# Mutating a minibinder against HpaR

The target is the homoprotocatechuate degradation operon regulator HpaR, from Alphaproteobacteria.

Target sequence: MRDFSQSLPMALLRTRESVMRHFRSSLRAHDLTEQQWRILRALAAAGEIEVTELARVAFLLGPSLSRILRDLEARRLIARRLQSSDLRRSIVSITARGVKLIGQVAPESEAIYAEITQRFGACKLAELQAMLQALEDCMQAMPATDDR

Starting binder, the first template: SSRRYSRRQAEELFDAFADYYERVNADVPDAARRFFRHYERLRRAFASGSARAIRRAIRDAQPDIEDEAVDRLLRRVQ

A model of the two together, with the target as the first chain:
């Protein structure tokens, strides 16, 4: 039996946690969770995005996304409108206040990335990121067993 | 020649412009990307505290803004 800490899913989870703990203090200083930050980053890149697609790219379940969007909208960091071609669908966009917040957090995030890169090694980090991308591509191409 | 704003005043003005921008561009699909493209210029201009620099950055980000609207925004910190 494979050791618990050596299984691939647990190694990925543990490594992700080890990395993300370095970002948490910066995010909390701006009253942001990791999930809120992921959403704001996705919206800045896309400009606007339909809510179902936003859930997919941010790796969030629908109920979690709805709660997070309500919280971000209350802070005036995002805005919502109905899609003109299908009024059952919501379009989410980042506001100018949201862009300002990203501009405040992004330099802190870049400084943390620079520190990680220096300590781990830029070449090793690039190789690791390429291997992670290759693994993801391989897994996405492999048939999955739905709900089984 | 131009009025200078303190750091606190400049932050208040930035938020006032951000709120104006969101209000007038509520139905414009690319408005968020446009604001993002101008963000660094806006940030530097507001950080300078120079009214002239701030006016120019606002006009660059919102070319159709009227002089009266810019004047109203800048008076928010009086």
């Amino acid at each position: 039996m494979r050791d618990f800490s050596q299984s691939l899913p647990m190694a990925l989870l543990r490594t992700r946690e080890s990395v993300m703990r370095h970002f948490r203090s910066s995010l909390r200083a701006h009253d942001l969770t990791e999930q809120q930050w992921r959403i704001l980053r996705a919206l800045a890149a896309a400009g606007e995005i339909e809510v179902t697609e936003l859930a997919r790219v941010a790796f969030l379940l629908g109920p979690s996304l709805s709660r997070i969007l309500r919280d971000l909208e209350a802070r005036r960091l995002i805005a919502r409108r109905l899609q003109s071609s299908d009024l059952r669908r919501s379009i989410v966009s980042i506001t100018a206040r949201g862009v300002k917040l990203i501009g405040q957090v992004a330099p802190e995030s870049e400084a943390i990335y620079a520190e990680i890169t220096q300590r781990f090694g830029a070449c090793k980090l690039a190789e690791l990121q390429a291997m992670l991308q290759a693994l993801e591509d391989c897994m996405q191409a492999m048939p999955a067993t739905d709900d089984r | 020649s131009s009025r200078r704003y303190s750091r606190r005043q400049a932050e208040e003005l930035f938020d006032a412009f951000a709120d104006y921008y969101e209000r007038v561009n509520a139905d414009v699909p690319d408005a968020a990307r446009r604001f993002f493209r101008h963000y660094e210029r806006l940030r530097r201009a507001f950080a300078s505290g120079s009214a002239r620099a701030i006016r120019r950055a606002i006009r660059d980000a919102q070319p159709d803004i009227e002089d009266e609207a810019v004047d109203r925004l800048l008076r928010r910190v009086q």

All structures and binding outcomes here are computed rather than measured.

## Candidate 1: D15Y and E22Q

Weaker or stronger: the binder with D15Y and E22Q?

Prediction: Weaker. On the binder's first helix, D15 forms salt bridges with target R97 and K100, while E22 rests against target T95. The mutations remove both negative charges, and no reliable binding arrangement emerges. Lost attraction is a plausible cause, though neither mutation can be blamed alone.

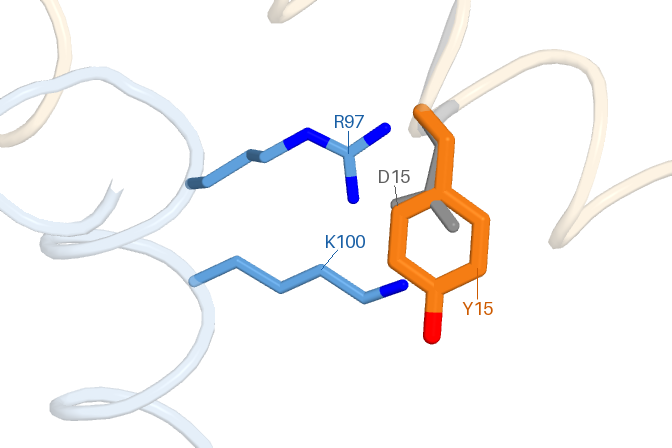
D15Y overlaid on the template's pose near target R97 and K100, with the old side chain gray, the new one orange and target residues blue. Throughout, dashed lines are the polar contacts of just the one model drawn; some don't hold up in repeat predictions, and the text doesn't count them.

## Candidate 2: D30G

Does binding get worse or better with D30G?

Prediction: Worse, most likely. D30 sits in the binder's loop and has no lasting contact with the target. With glycine there, the binder's placement becomes uncertain, a result the contacts do not explain.

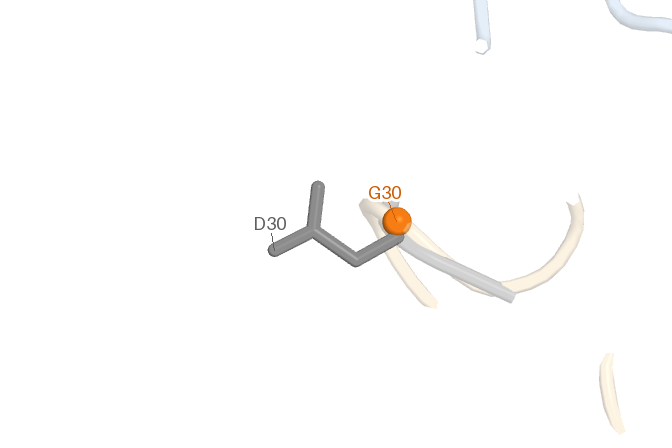
D30G overlaid on the template's pose, with no target residue near enough to draw.

## Candidate 3: D19Y

Does D19Y compromise binding relative to the template?

Prediction: Yes, it does. D19, on the binder's first helix, pairs with target R76 and R97. Tyrosine is bulky and neutral, so it cannot replace those salt bridges, which may be why this candidate finds no convincing fit.

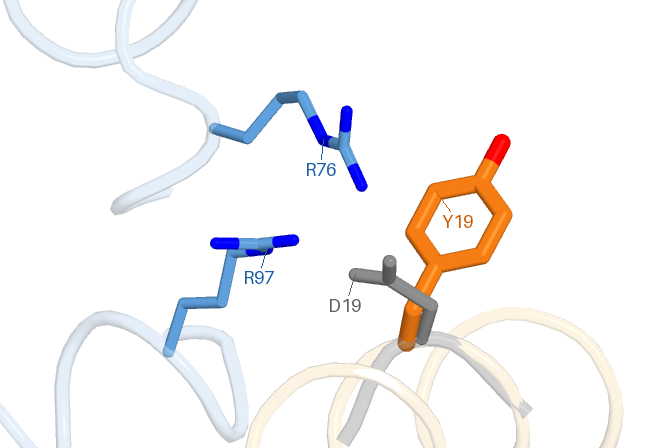
D19Y overlaid on the template's pose beside target R76 and R97.

## Candidate 4: E22D

Does the E22D variant bind more tightly or more loosely than the template?

Prediction: Far more tightly. Glutamate only leans on target T95. Aspartate, one carbon shorter, nestles against both T95 and A96 and hydrogen bonds to the A96 backbone. The shorter reach seems to put the same charged group where the target's backbone can engage it. This becomes the template.

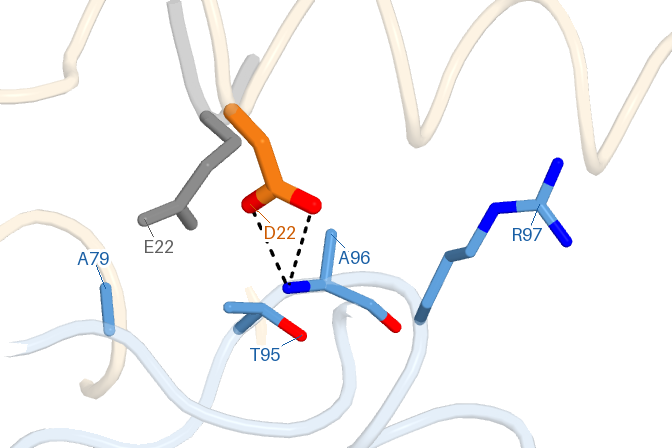
E22D with target A79, T95, A96 and R97.

## Candidate 5: D30G on the E22D template

Weaker or stronger: the binder with D30G, now that D22 is in place?

Prediction: Stronger. Neither residue at this loop position holds a steady contact, so the interface offers no direct explanation. The same mutation fares worse in the starting binder, suggesting that its effect depends on the surrounding sequence. D30G joins the template.

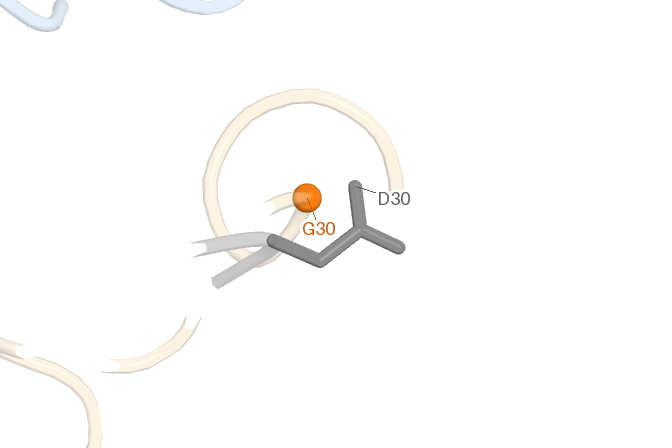
D30G, with no target residue close enough to show.

## Candidate 6: D22F and P29N

Is binding worse or better with D22F and P29N?

Prediction: Much worse, most likely. Phenylalanine's side chain cannot reproduce D22's hydrogen bond to target A96, and asparagine replaces a rigid loop proline that grazes target E48. The binder no longer docks in a dependable way. Either mutation could contribute, and the template stays.

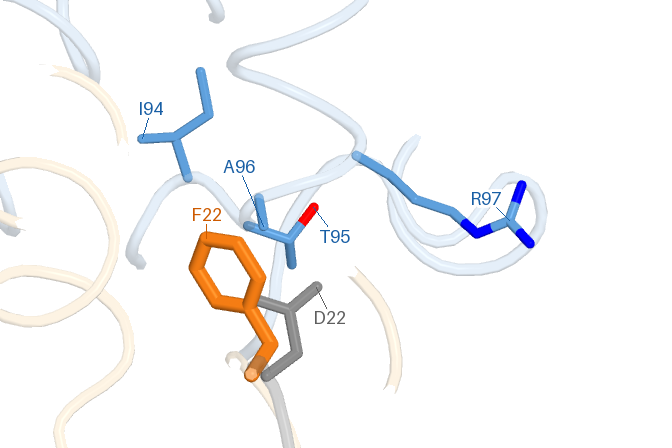
D22F overlaid on the template's pose near target I94, T95, A96 and R97.

## Candidate 7: D27G and A32G

Do D27G and A32G compromise binding relative to the template?

Prediction: No, they are an improvement. Binder loop position 27 skims target R81 before and after. On the second helix, A32 sits against target I94, whereas G32 only brushes I94 and V99.

The gains appear elsewhere: binder Y21 meets target A96, binder P29 settles against target R81, and binder D22 adds a hydrogen bond to the target's R97 backbone, although binder D15 stops packing against R97. The small, flexible glycines may let the binder seat itself better, but their effects cannot be separated. Both enter the template.

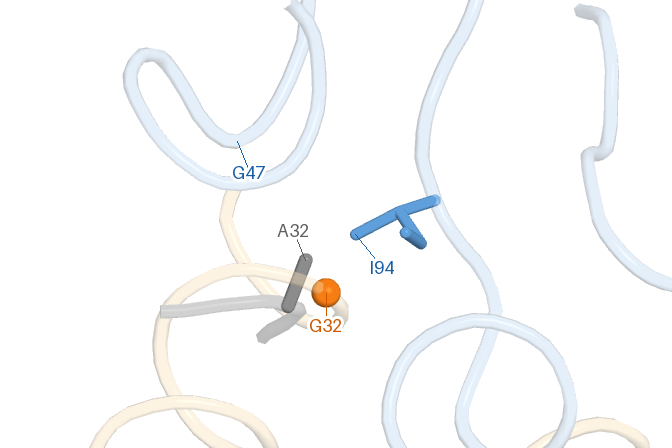
A32G with target G47 and I94.

## Candidate 8: E11D

Does the E11D variant hold the target more tightly or more loosely than the template does?

Prediction: Neither; it binds about as well. Both acids form a salt bridge from the binder's first helix to target K100, whose long, flexible side chain probably absorbs the difference in reach. The template keeps E11.

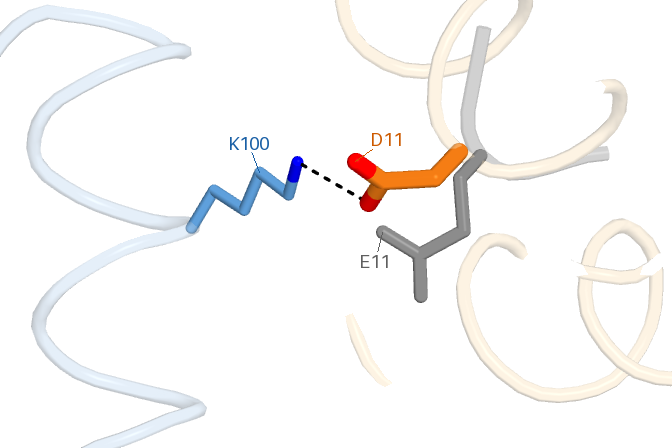
E11D with target K100.

## Candidate 9: D22S

Weaker or stronger: the binder with D22S?

Prediction: Far weaker. Serine hardly reaches target T95 and A96, and the hydrogen bonds to the A96 and R97 backbone disappear. Binder Y21, P29 and G30 also lose their contacts, though D15 regains its packing against target R97. A small hydroxyl side chain apparently cannot anchor this region as aspartate does.

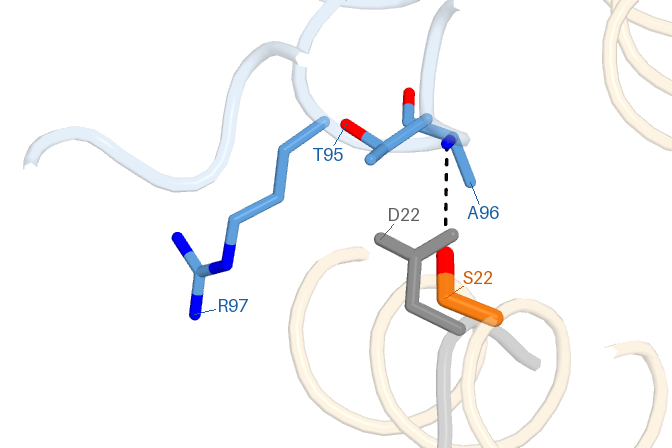
D22S with target T95, A96 and R97.

## Candidate 10: Y21P and R33Y

Does binding get worse or better with Y21P and R33Y?

Prediction: Much worse, most likely. In the template, Y21 lies against target A96, and R33, on the second helix, hydrogen bonds to the backbone of target A46. The candidate has no well-defined placement. Proline may distort the first helix, and tyrosine may fail to replace arginine's bond, but the blame cannot be divided.

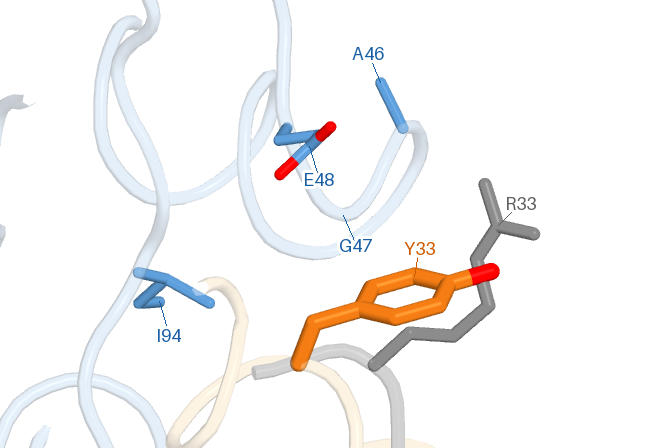
R33Y with target A46, G47, E48 and I94.

## Candidate 11: F36R

Does F36R compromise binding relative to the template?

Prediction: No, it matches it. F36, on the binder's second helix, presses against target A44 and V99. Arginine keeps both contacts, presumably through its long hydrocarbon stem, and hydrogen bonds to the A44 backbone. The cost of partly burying a charge may offset that bond. F36 stays.

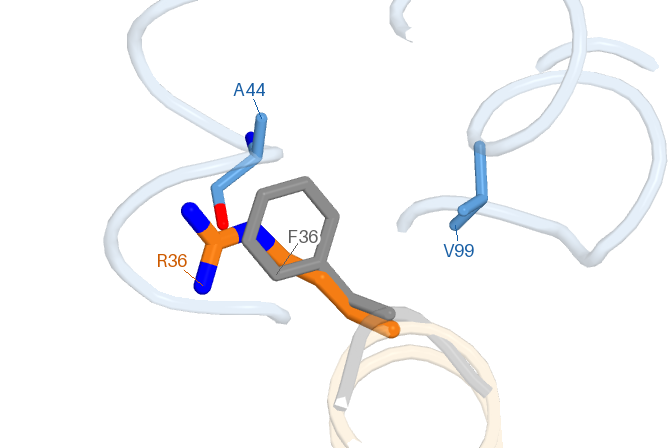
F36R with target A44 and V99.

## Candidate 12: G30D

Does the G30D variant bind more tightly or more loosely than the template?

Prediction: Neither; it binds about as well. In the current template, the G30 backbone hydrogen bonds to target E48. Aspartate preserves that bond despite bringing a like charge nearby. Glycine's advantage in candidate 5 is no longer evident with G27 and G32 present, but the template retains it.

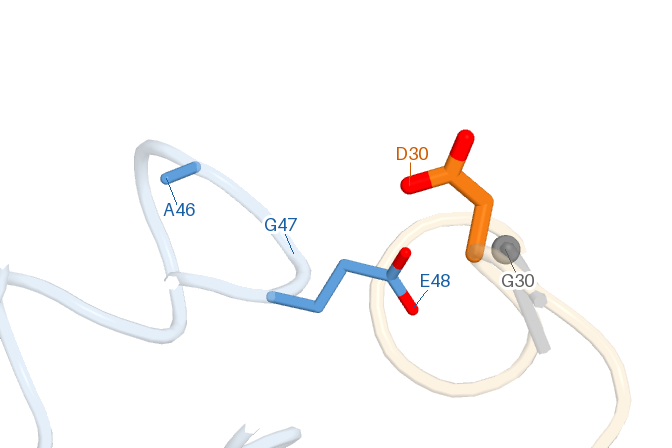
G30D with target A46, G47 and E48.

## Candidate 13: D22T

Weaker or stronger: the binder with D22T?

Prediction: Far weaker. Threonine still touches target T95 and bonds to the A96 backbone, but loses the packing against A96 and the bond to R97. The binder also gives up contacts with target R81, E48 and A44. One hydroxyl seems a poor substitute for a charged group with two accepting oxygens.

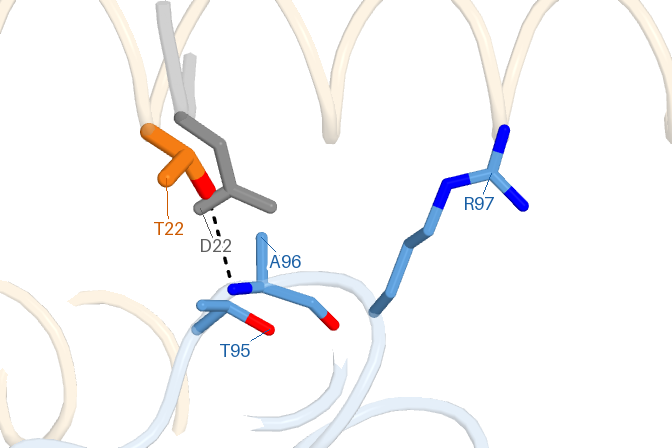
D22T with target T95, A96 and R97.

## Candidate 14: D22Y

Is binding worse or better with D22Y?

Prediction: Much worse, most likely. The binder shifts, and tyrosine lies against target A44, G47, I94 and V99, hydrogen bonding to the A44 backbone. Aspartate's bonds are gone, along with binder D19's salt bridge to target R97 and the packing of binder Y21 and P29. The ring is probably too large for the original site, and its new contacts do not appear to compensate.

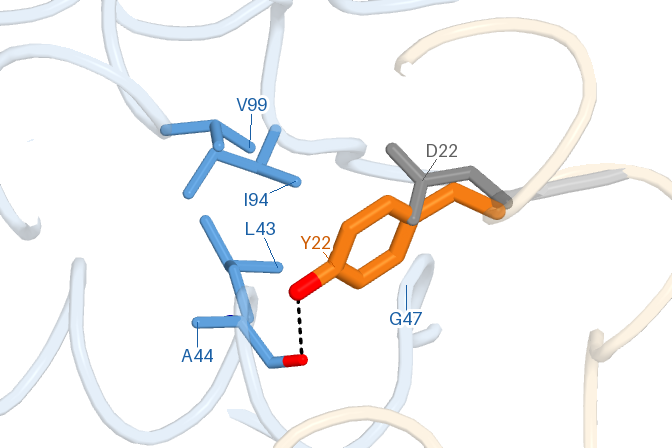
D22Y with the template overlaid on the new pose, near target L43, A44, G47, I94 and V99.

## Candidate 15: D19E and F36Y

Do D19E and F36Y compromise binding relative to the template?

Prediction: No, they match it. Binder E19 keeps the salt bridge to target R76 but not to R97, while Y36 covers target A44 and V99 as phenylalanine does. Preserving an acid and an aromatic ring seems sufficient in this pairing. Neither mutation is carried forward.

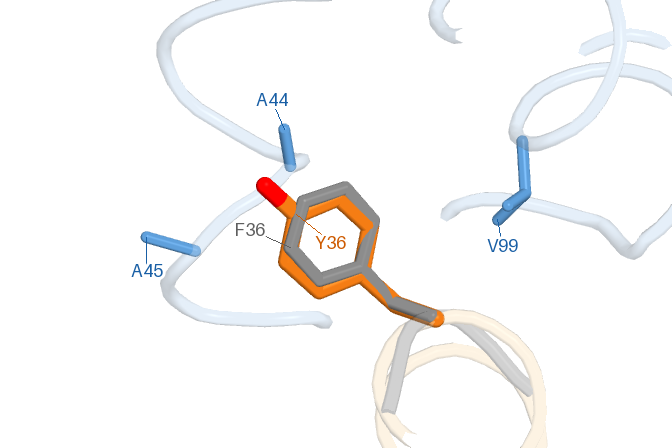
F36Y with target A44, A45 and V99.

## Candidate 16: G30H

Is the G30H variant a tighter or looser binder than the template?

Prediction: Neither; it binds about as well. Histidine keeps the loop's backbone hydrogen bond to target E48 and adds packing against that residue. The extra contact may be too peripheral to matter, and G30 stays.

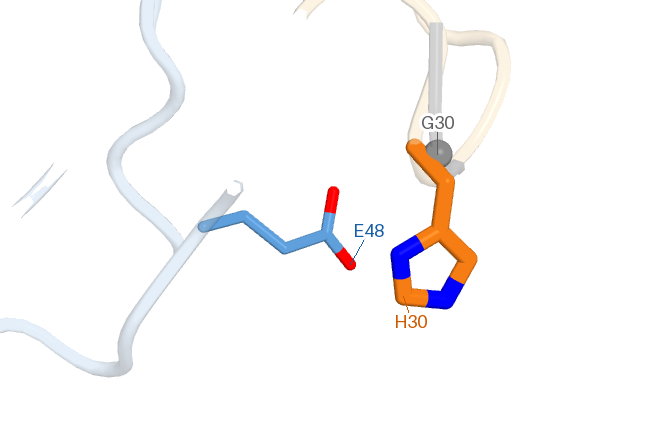
G30H with target E48.

## Candidate 17: G30E

Weaker or stronger: the binder with G30E?

Prediction: Neither. Glutamate puts a negative charge near target E48, yet the backbone hydrogen bond survives, and binder D15 and R33 gain packing against target R97 and A46, respectively. A contact made through the backbone would explain why such different side chains are tolerated. The template is unchanged.

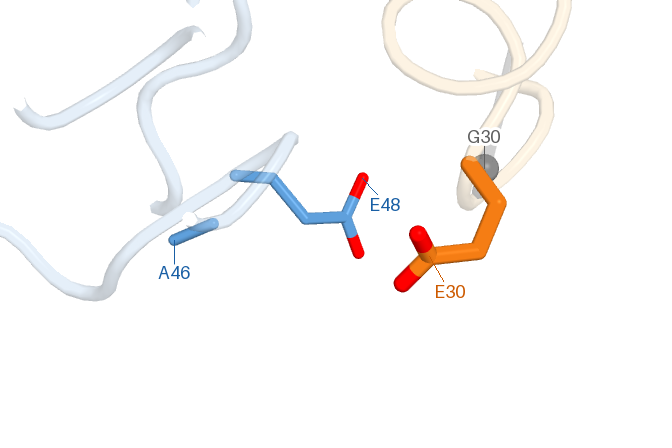
G30E with target A46 and E48.

## Candidate 18: Y21R

Does binding get worse or better with Y21R?

Prediction: Much worse, most likely. Tyrosine rests against target A96, while arginine finds no stable partner. Neighboring binder D22 also loses its bond to the target's R97 backbone, and new packing by binder D15 and R33 does not make up the difference. The ring may both cover A96 and help hold D22 in position.

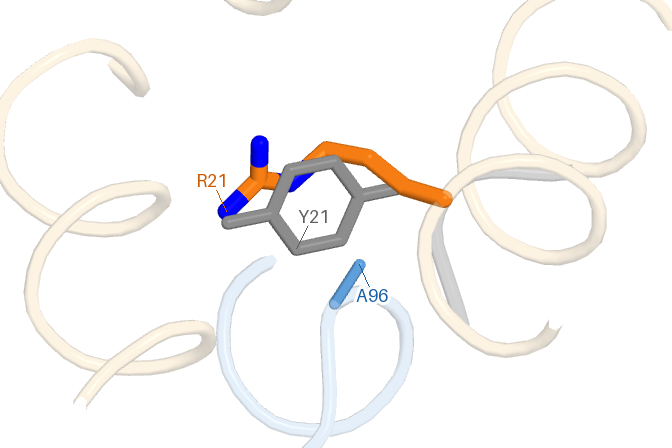
Y21R with target A96.

## The final design

The best design is candidate 7, which carries E22D, D27G, D30G and A32G. It is predicted to bind far better than the starting binder, with a confidently modelled interface.

Final sequence: SSRRYSRRQAEELFDAFADYYDRVNAGVPGAGRRFFRHYERLRRAFASGSARAIRRAIRDAQPDIEDEAVDRLLRRVQ

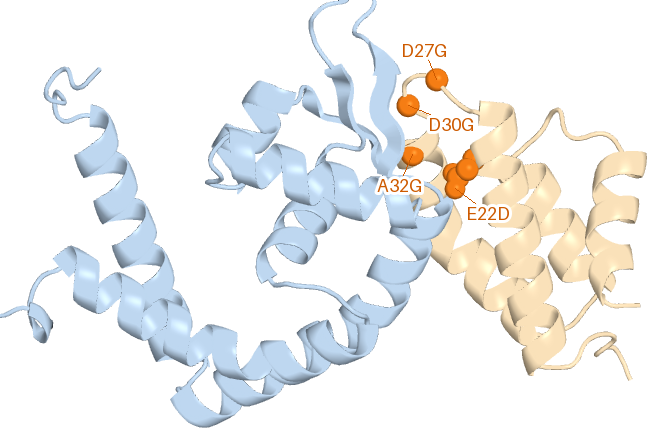
The final complex, with the target pale blue, the binder pale orange and side chains that differ from the start as orange spheres.

## What HpaR wants from a binder

Above all, the predictions favor aspartate at binder position 22, hydrogen bonding to the backbone of target A96 and R97, with tyrosine beside it at 21. They disfavor glutamate, serine, threonine or tyrosine at 22, and arginine at 21.

Along the first helix, the favored design places acids at 11 and 15 opposite target K100, and at 19 opposite target R76 and R97. Acid length looks negotiable at 11 and perhaps 19, but tyrosine at 19 is best avoided. Binder F14, A18, F35, F36 and Y39 supply largely nonpolar packing across target A44, A96, V99, K100 and G103. Of these, only position 36 is varied, and it accepts other large side chains that keep the packing. Binder R33 adds a hydrogen bond to the target's A46 backbone.

In and near the binder's loop, the predictions favor glycines at 27 and 32 as a pair, with P29 against target R81. In that setting, position 30 reaches target E48 through its backbone and tolerates every side chain tried.